# Varying a nanobody against a bacterial carrier domain-containing protein

The target is a bacterial carrier domain-containing protein, or one domain of it: MITERLKKVILGELNLDDYYFQDSTTANLVPGWDSLKHIAILASIEKEYGIRFKSLEVIRLKNLGQLQELVARKVEEESERKGE

The starting nanobody, numbered sequentially along its chain: ELQLVESGGGLVQAGGSLTVSCAASGDISFFDRMGWSRQAPGKERELVAEIYVDGRIKYADTVKGRFTISRDNAKNTLYLQMNSLKPEDTAMYYCAALVFWLGEETEHWGQGTQVTVSG

Backbone model:
Amino acid sequence: MITERLKKVILGELNLDDYYFQDSTTANLVPGWDSLKHIAILASIEKEYGIRFKSLEVIRLKNLGQLQELVARKVEEESERKGE
Amino acid sequence: ELQLVESGGGLVQAGGSLTVSCAASGDISFFDRMGWSRQAPGKERELVAEIYVDGRIKYADTVKGRFTISRDNAKNTLYLQMNSLKPEDTAMYYCAALVFWLGEETEHWGQGTQVTVSG
């Protein structure tokens, strides 16, 4: 399930007011989400959540649901590291 | 749209060295692979060298030991160091990248930079 926090970051980068995101959503279905913008979106997610993606983690993502799952894992890992 | 811009081509004497560069408009640490291909007049484009996101490198047999591919992720730039140049290396050199982005796979090419080896 795509959180409102993640949705807001993506919409902001794409300069869209709203869009119906599903777990199965791929970039080619979303207006303005080209390969360059995808890279910018990843960077904005890192900044918003205070996380860092590894290249191999991100290249394997097939849809938005997998991106949300990766973000959740990275945030949990970062929280455990800091909040221990 | 992702852009790749080559530079550094020119005229060089046989036996000489030259480095060509490819500047990307995006963060190349997220590209699946980048590489160099070349095309001489009247010939088909041929792969010269590739570097993968995991660091693996491949070279065409005709350039092994003479050419070195590398990248600087901080500068978003791919390099090809060409040593012991031969007239047969004369070609337009193109930078290419394969990018995976959320269920999509796209191939991007630059406009090319001319390398001429006189002899």
């Amino acid at each position: 399930m795509i959180t409102e926090r993640l949705k807001k970051v993506i919409l902001g980068e794409l300069n869209l007011d709203d869009y119906y995101f599903q777990d199965s959503t791929t970039a080619n279905l979303v207006p303005g989400w080209d390969s360059l913008k995808h890279i910018a979106i990843l960077a904005s997610i890192e900044k918003e959540y205070g996380i860092r993606f590894k290249s191999l983690e991100v290249i394997r993502l097939k849809n938005l649901g997998q991106l949300q799952e990766l973000v959740a894992r990275k945030v949990e890992e970062e929280s455990e590291r800091k909040g221990e | 749209e992702l852009q790749l811009v080559e530079s550094g081509g020119g005229l060089v004497q046989a036996g000489g060295s030259l480095t060509v560069s490819c500047a990307a408009s995006g963060d190349i640490s997220f590209f699946d692979r980048m590489g160099w291909s070349r095309q001489a007049p009247g010939k088909e484009r041929e792969l010269v060298a590739e570097i993968y996101v995991d660091g693996r490198i491949k070279y065409a047999d005709t350039v092994k030991g003479r050419f070195t591919i590398s990248r600087d992720n901080a500068k978003n730039t791919l390099y090809l160091q060409m040593n012991s140049l031969k007239p047969e290396d004369t070609a337009m050199y193109y930078c290419a990248a394969l990018v995976f982005w959320l269920g999509e796979e796209t191939e991007h090419w630059g406009q090319g930079t001319q390398v001429t080896v006189s002899g």

All structures and binding changes here are computed rather than measured, and reflect how a structure prediction model rates each variant's interface.

Trial 1. With the starting nanobody as the template, G26Y/D27I in the CDR1 loop is predicted to be neutral. Binder G26 only grazes target L36 and I39, whereas tyrosine rests against both. Position 27 stays at the fringe of target I39 with either side chain. Meanwhile, binder F30 loses contact with target L42, which may offset the added hydrophobic packing. Neither replacement is kept.

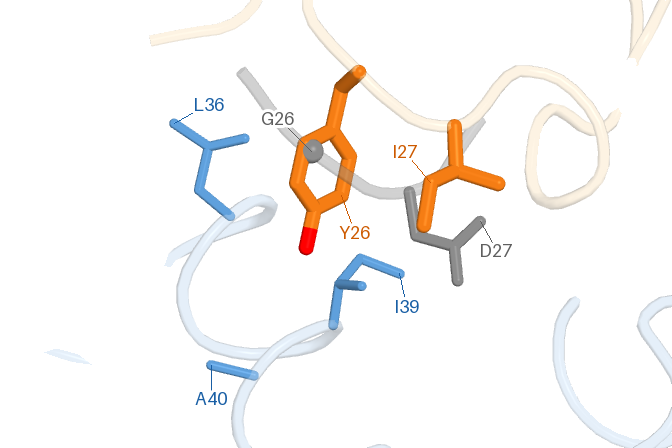
G26Y/D27I beside target L36, I39 and A40, with old side chains in gray, new ones in orange and target residues in blue. Dashes in these pictures mark polar contacts in a single prediction; some don't hold up in repeat predictions, and the text doesn't count them.

Trial 2. F30L/L102W, spanning CDR1 and CDR3, is predicted to be deleterious. In the template, F30 lies against target L42, S55 and V58. Binder L102 nestles among target A27, W33, H38, N63 and L64, and shares a backbone hydrogen bond with A27. The variant cannot be placed reliably, so its contacts are unknown. Leucine may cover too little surface, or tryptophan may be too bulky, but the two effects cannot be separated. The template stays.

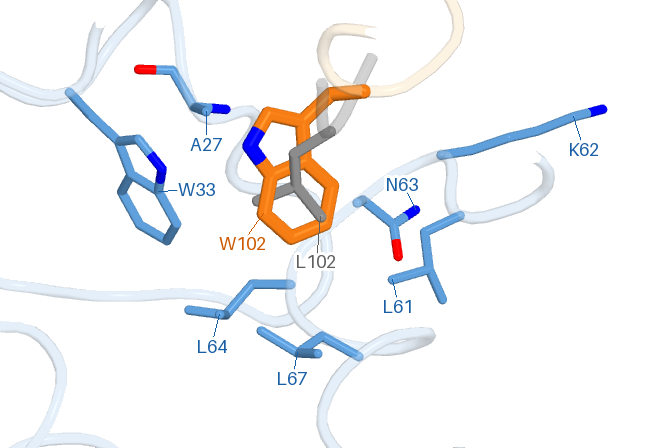
L102W among target residues including A27, W33, N63 and L64.

Trial 3. The pair D32S/E104D, in CDR1 and CDR3, is predicted to be neutral. Serine settles against target I59, which binder D32 only brushes. Binder E104 touches and hydrogen bonds to target N28, while aspartate, one carbon shorter, holds no lasting contact. Binder L102 also picks up target L61. Either the gains balance the loss or these contacts matter little, and the pair is set aside.

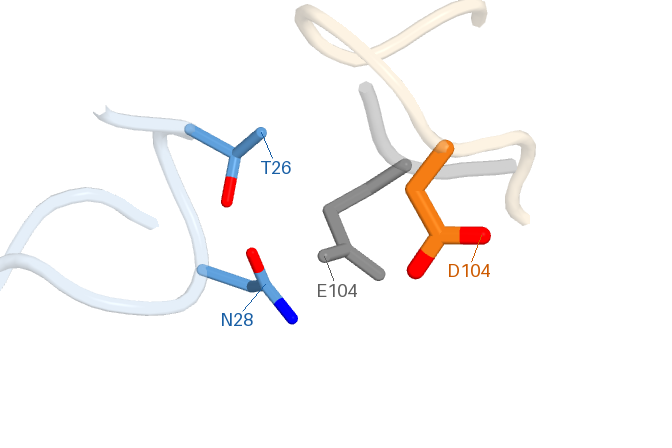
E104D near target T26 and N28.

Trial 4. D32R in CDR1 is predicted to be neutral. Where aspartate hardly reaches target I59, the longer arginine donates a hydrogen bond to its backbone, and binder V99 gains contact with target S35. An exposed hydrogen bond competes with water, which may be why it adds so little. The template keeps D32.

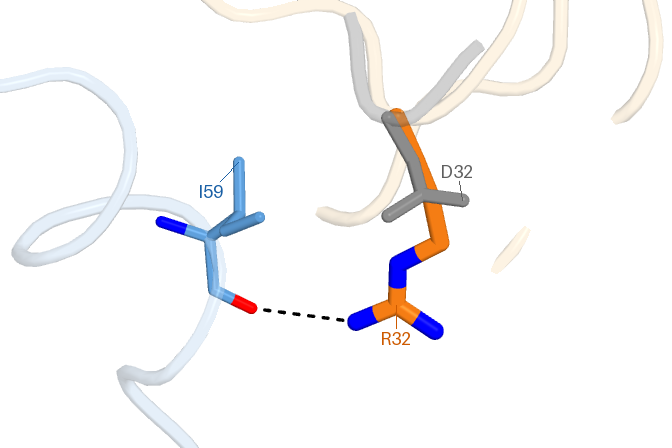
D32R next to target I59.

Trial 5. In CDR3, L102I is predicted to be neutral. Isoleucine has the same size and hydrophobic character as the leucine that sits against target A27, W33, H38, N63 and L64, but it branches closer to the backbone. The variant's modelled position is uncertain, so there is no telling whether it fills the same space. Leucine remains.

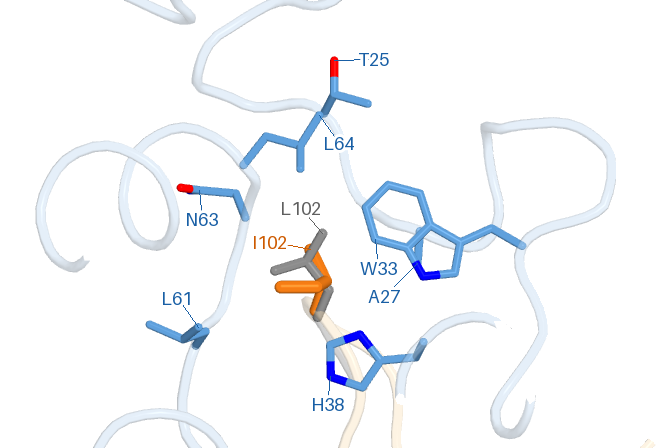
L102I with target residues including A27, W33, H38 and L64.

Trial 6. S29R/D32R, both in CDR1, is predicted to be beneficial. Binder S29 offers only a hydrogen bond from its backbone to target S55. Arginine keeps that bond, forms a salt bridge with target E46 and hydrogen bonds to the backbone of target F53. It also leans on target R52, despite their shared positive charge. Binder R32, like the aspartate before it, only skims target I59, while binder V99 and L102 gain contacts with target S35 and L61, respectively. Since D32R alone is neutral, the benefit probably comes from R29, by itself or with help from R32. This variant becomes the template.

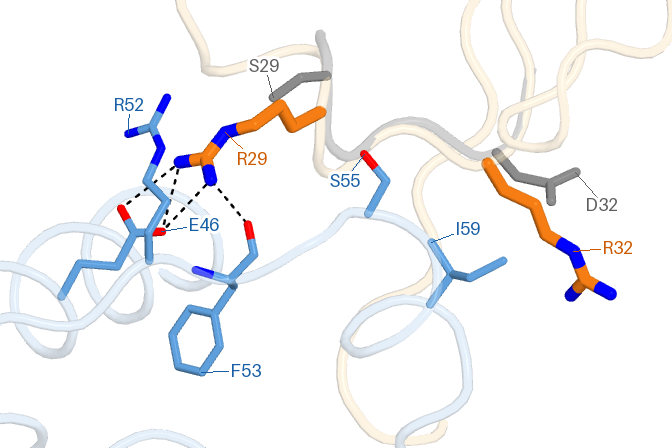
S29R/D32R with target E46, R52, F53, S55 and I59.

Trial 7. F100P in CDR3 is predicted to be strongly beneficial. Both side chains sit against target I59. Elsewhere, binder R32 gains a hydrogen bond to the backbone of that same isoleucine, and binder W101 reaches target N28. These modest additions do not readily explain so large an effect. Proline restricts backbone rotation, so it may hold CDR3 in a shape that suits the target. P100 joins the template.

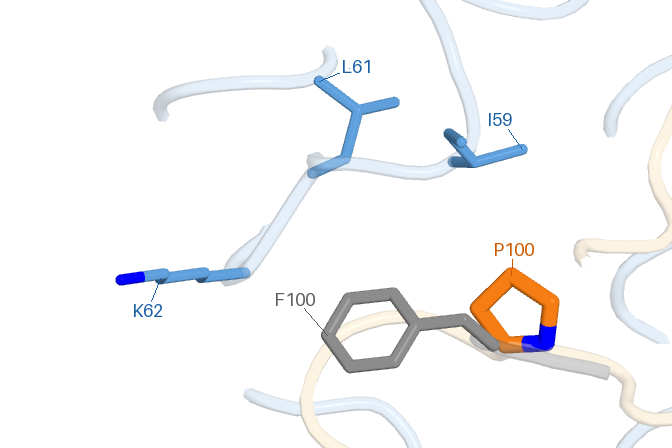
F100P beside target I59, L61 and K62.

Trial 8. The CDR1 pair D27E/R29H is predicted to be strongly deleterious. In the template, D27 lies near the like-charged target E46, with which binder R29 forms its salt bridge. No dependable arrangement emerges for the variant, so any explanation is tentative. Histidine is shorter than arginine and mostly uncharged, making it a poor salt bridge partner, while glutamate could carry a negative charge closer to target E46. Either or both may be responsible, and both are dropped.

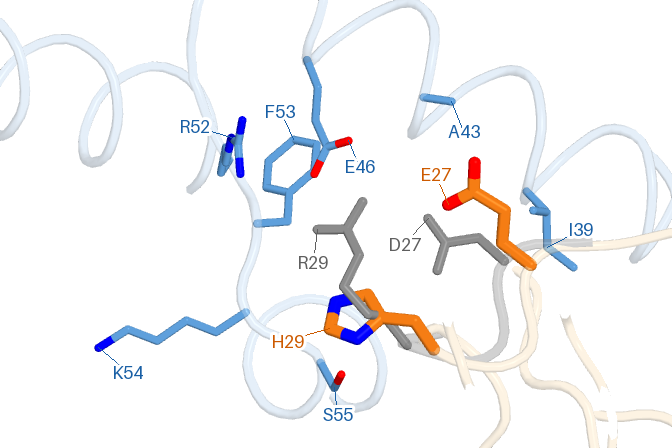
D27E/R29H near target residues including I39, E46, R52 and S55.

Trial 9. W101Y in CDR3 is predicted to be neutral. Tryptophan spreads over target A27, N28, W33, D34, S35 and H38, and tyrosine covers all of these except N28. Binder L102 also slips off target L61. The smaller aromatic side chain appears to serve about as well, and the template is unchanged.

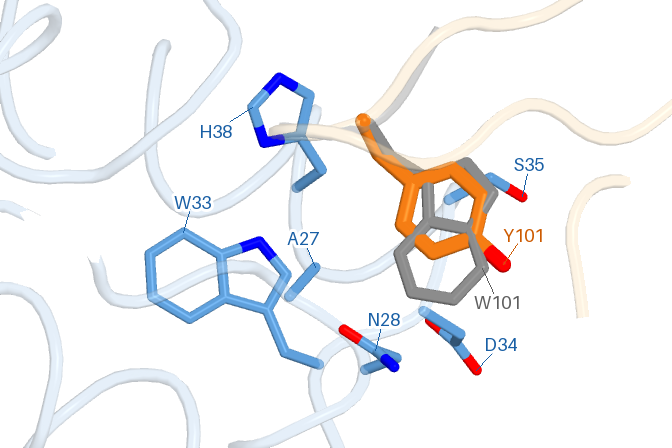
W101Y against target A27, N28, W33, D34, S35 and H38.

Trial 10. D27H/W101R, in CDR1 and CDR3, is predicted to be beneficial. Histidine removes a negative charge near target E46 and lies against target I39. Arginine retains contact with target A27, D34 and H38, and hydrogen bonds to the backbone of target W33. New hydrogen bonds also link the binder's P100 backbone to target H38 and its G103 backbone to that of target L61, and binder E1 comes to rest on target D34. In exchange, binder R29 loses its bond to target F53, and binder L102 loses packing with target A27 and K62. Both replacements make the binder less negative or more positive beside an acidic target residue, a plausible reason for the gain, though neither is tested alone. Both enter the template.

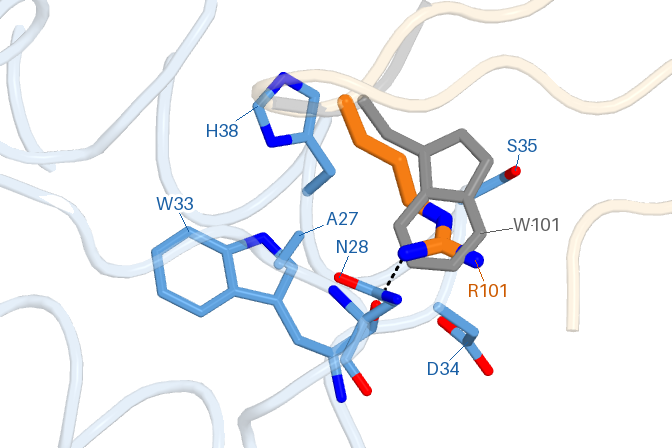
W101R with target A27, N28, W33, D34, S35 and H38.

Trial 11. Together, R29G/R101Y in CDR1 and CDR3 are predicted to be deleterious. Glycine preserves the backbone bond to target S55 but gives up the salt bridge to target E46 and the contact with target R52. Tyrosine covers the patch around target W33 without arginine's hydrogen bond. Among other shifts, binder H27 leaves target I39 and binder P100 loses its bond to target H38, while binder E104 gains one to target N28. Losing either arginine could account for the decline, and the template keeps both.

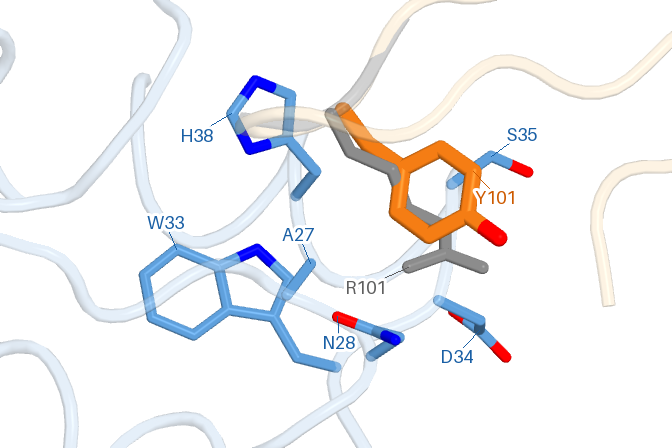
R101Y beside target A27, N28, W33, D34, S35 and H38.

Trial 12. G26A/F30N in CDR1 is predicted to be deleterious. Alanine makes firmer contact with target I39 than glycine does. Binder F30 spans the hydrophobic target residues I39, L42 and V58, whereas asparagine keeps only V58 and adds a hydrogen bond to target S55. A small polar group is probably a poor substitute for the ring on this surface, although a cost from A26 cannot be excluded. The pair is not kept.

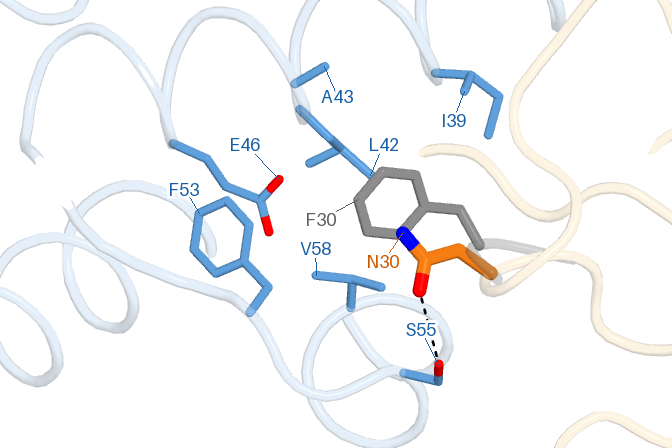
F30N among target residues including I39, L42, S55 and V58.

Trial 13. The CDR3 replacement G103F is predicted to be deleterious. Glycine's backbone hydrogen bonds to the backbones of target L61 and K62. Phenylalanine adds packing with target T26 and K62 but retains only the bond to L61, and binder R101 loses touch with target A27. Glycine's small size and flexibility likely allow a close backbone pairing that the extra packing cannot replace. G103 stays.

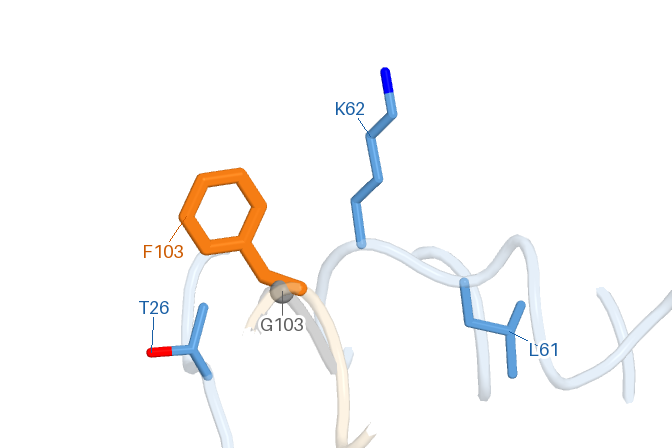
G103F next to target T26, L61 and K62.

Trial 14. R29E in CDR1 is predicted to be deleterious. The backbone bond to target S55 survives, but the salt bridge to target E46 and the packing with target R52 disappear. Binder F30 also loses target I39. Glutamate cannot pair with the acidic E46 and forms no salt bridge with R52, so it seems to give up arginine's contacts for nothing in return. The template retains R29.

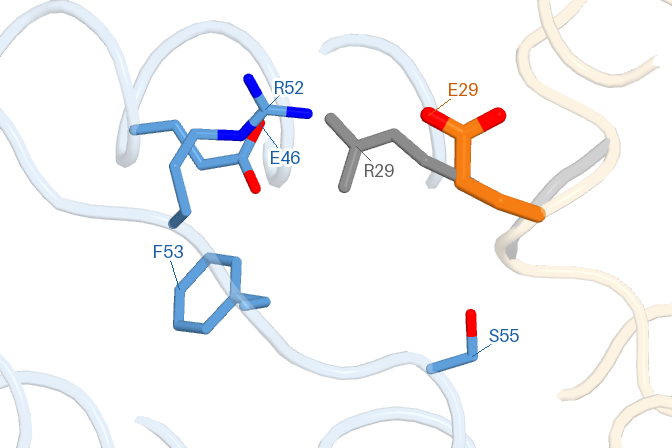
R29E near target E46, R52, F53 and S55.

Trial 15. In CDR3, E104L is predicted to be neutral. Leucine rests on target N28 as glutamate does, and binder L2 gains contact with target L36. Along with trial 3, this suggests that position 104 needs neither a particular charge nor glutamate's reach. The replacement is not carried forward.

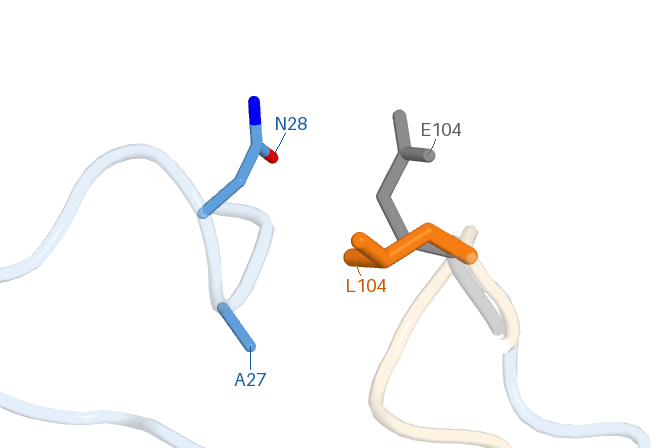
E104L beside target A27 and N28.

Trial 16. R29W in CDR1 is predicted to be neutral. Tryptophan forfeits the salt bridge to target E46, but lies across target F53, K54, S55 and V58 and keeps the backbone bond to S55. Binder F30, R101 and L102 gain packing, while binder V53 leaves target S55 and binder P100 loses its bond to target H38. Broad aromatic contact can apparently stand in for the charge pair. The template stays as it is.

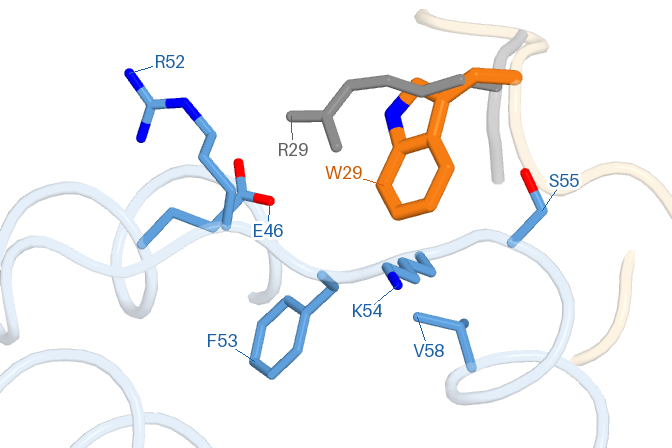
R29W with target E46, R52, F53, K54, S55 and V58.

Trial 17. H108T, at the end of CDR3, is predicted to be deleterious. Histidine both touches and hydrogen bonds to target S35, whereas threonine makes no persistent contact with the target. Threonine can form hydrogen bonds too, but is probably too short to bridge this gap. H108 is retained.

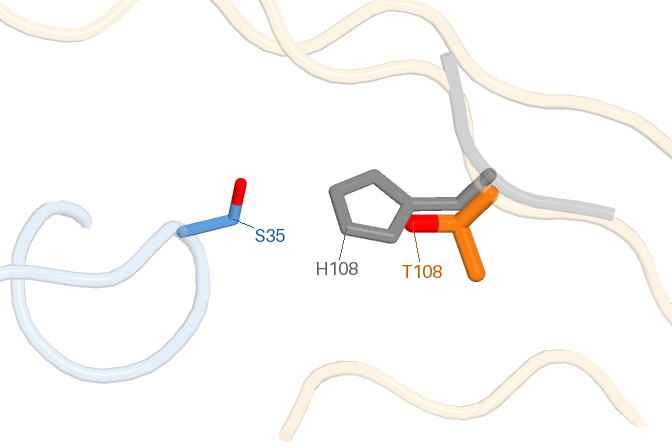
H108T near target S35.

Trial 18. The CDR3 pair R101F/E104S is predicted to be deleterious. Phenylalanine contacts target A27, D34, S35 and H38, but lacks arginine's charge and its hydrogen bond to target W33. Serine scarcely reaches target N28, on which glutamate rests. Binder L2 and L102 gain packing, but binder E1 and H108 lose some, and binder P100 loses its bond to target H38. The earlier tolerance at position 104 points toward R101F as the cause, without isolating it. Neither replacement is kept.

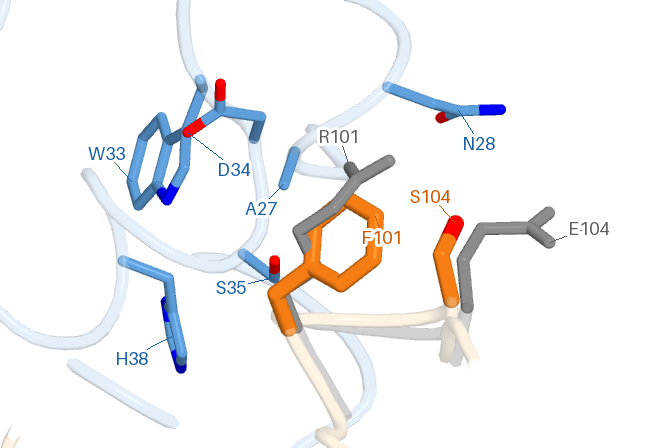
R101F/E104S against target A27, N28, W33, D34, S35 and H38.

The best design overall comes from trial 10. It carries D27H/S29R/D32R/F100P/W101R, and its confidently modelled interface is predicted to be far better than the starting one: ELQLVESGGGLVQAGGSLTVSCAASGHIRFFRRMGWSRQAPGKERELVAEIYVDGRIKYADTVKGRFTISRDNAKNTLYLQMNSLKPEDTAMYYCAALVPRLGEETEHWGQGTQVTVSG

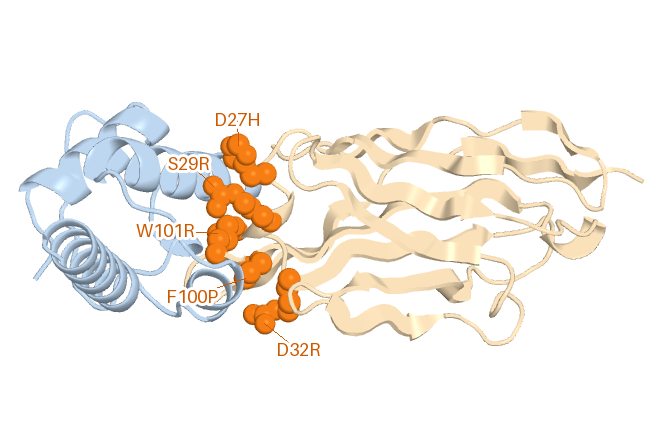
The final complex, with the target in pale blue, the binder in pale orange and the side chains that differ from the start as orange spheres.

Against this target, the predictions favor an interface carried mainly by CDR1 and CDR3. In CDR1, position 29 does best with a large side chain that engages the target, either arginine pairing with target E46 or tryptophan lying along target F53 to V58. Binder F30 suits the hydrophobic patch of target I39, L42 and V58, though it is only ever replaced alongside another residue.

In CDR3, the predictions favor proline at 100, glycine at 103 for backbone pairing, and histidine at 108 to reach target S35. Leucine or, less certainly, isoleucine serves at 102, and position 104 appears permissive. Binder R101 and H27 are favored as a pair, in keeping with the nearby acidic target residues D34 and E46. The predictions argue against glutamate at 29, a bulky ring at 103 and a short side chain at 108. With less certainty, the paired replacements also warn against glycine or histidine at 29, smaller residues at 30 and tryptophan at 102.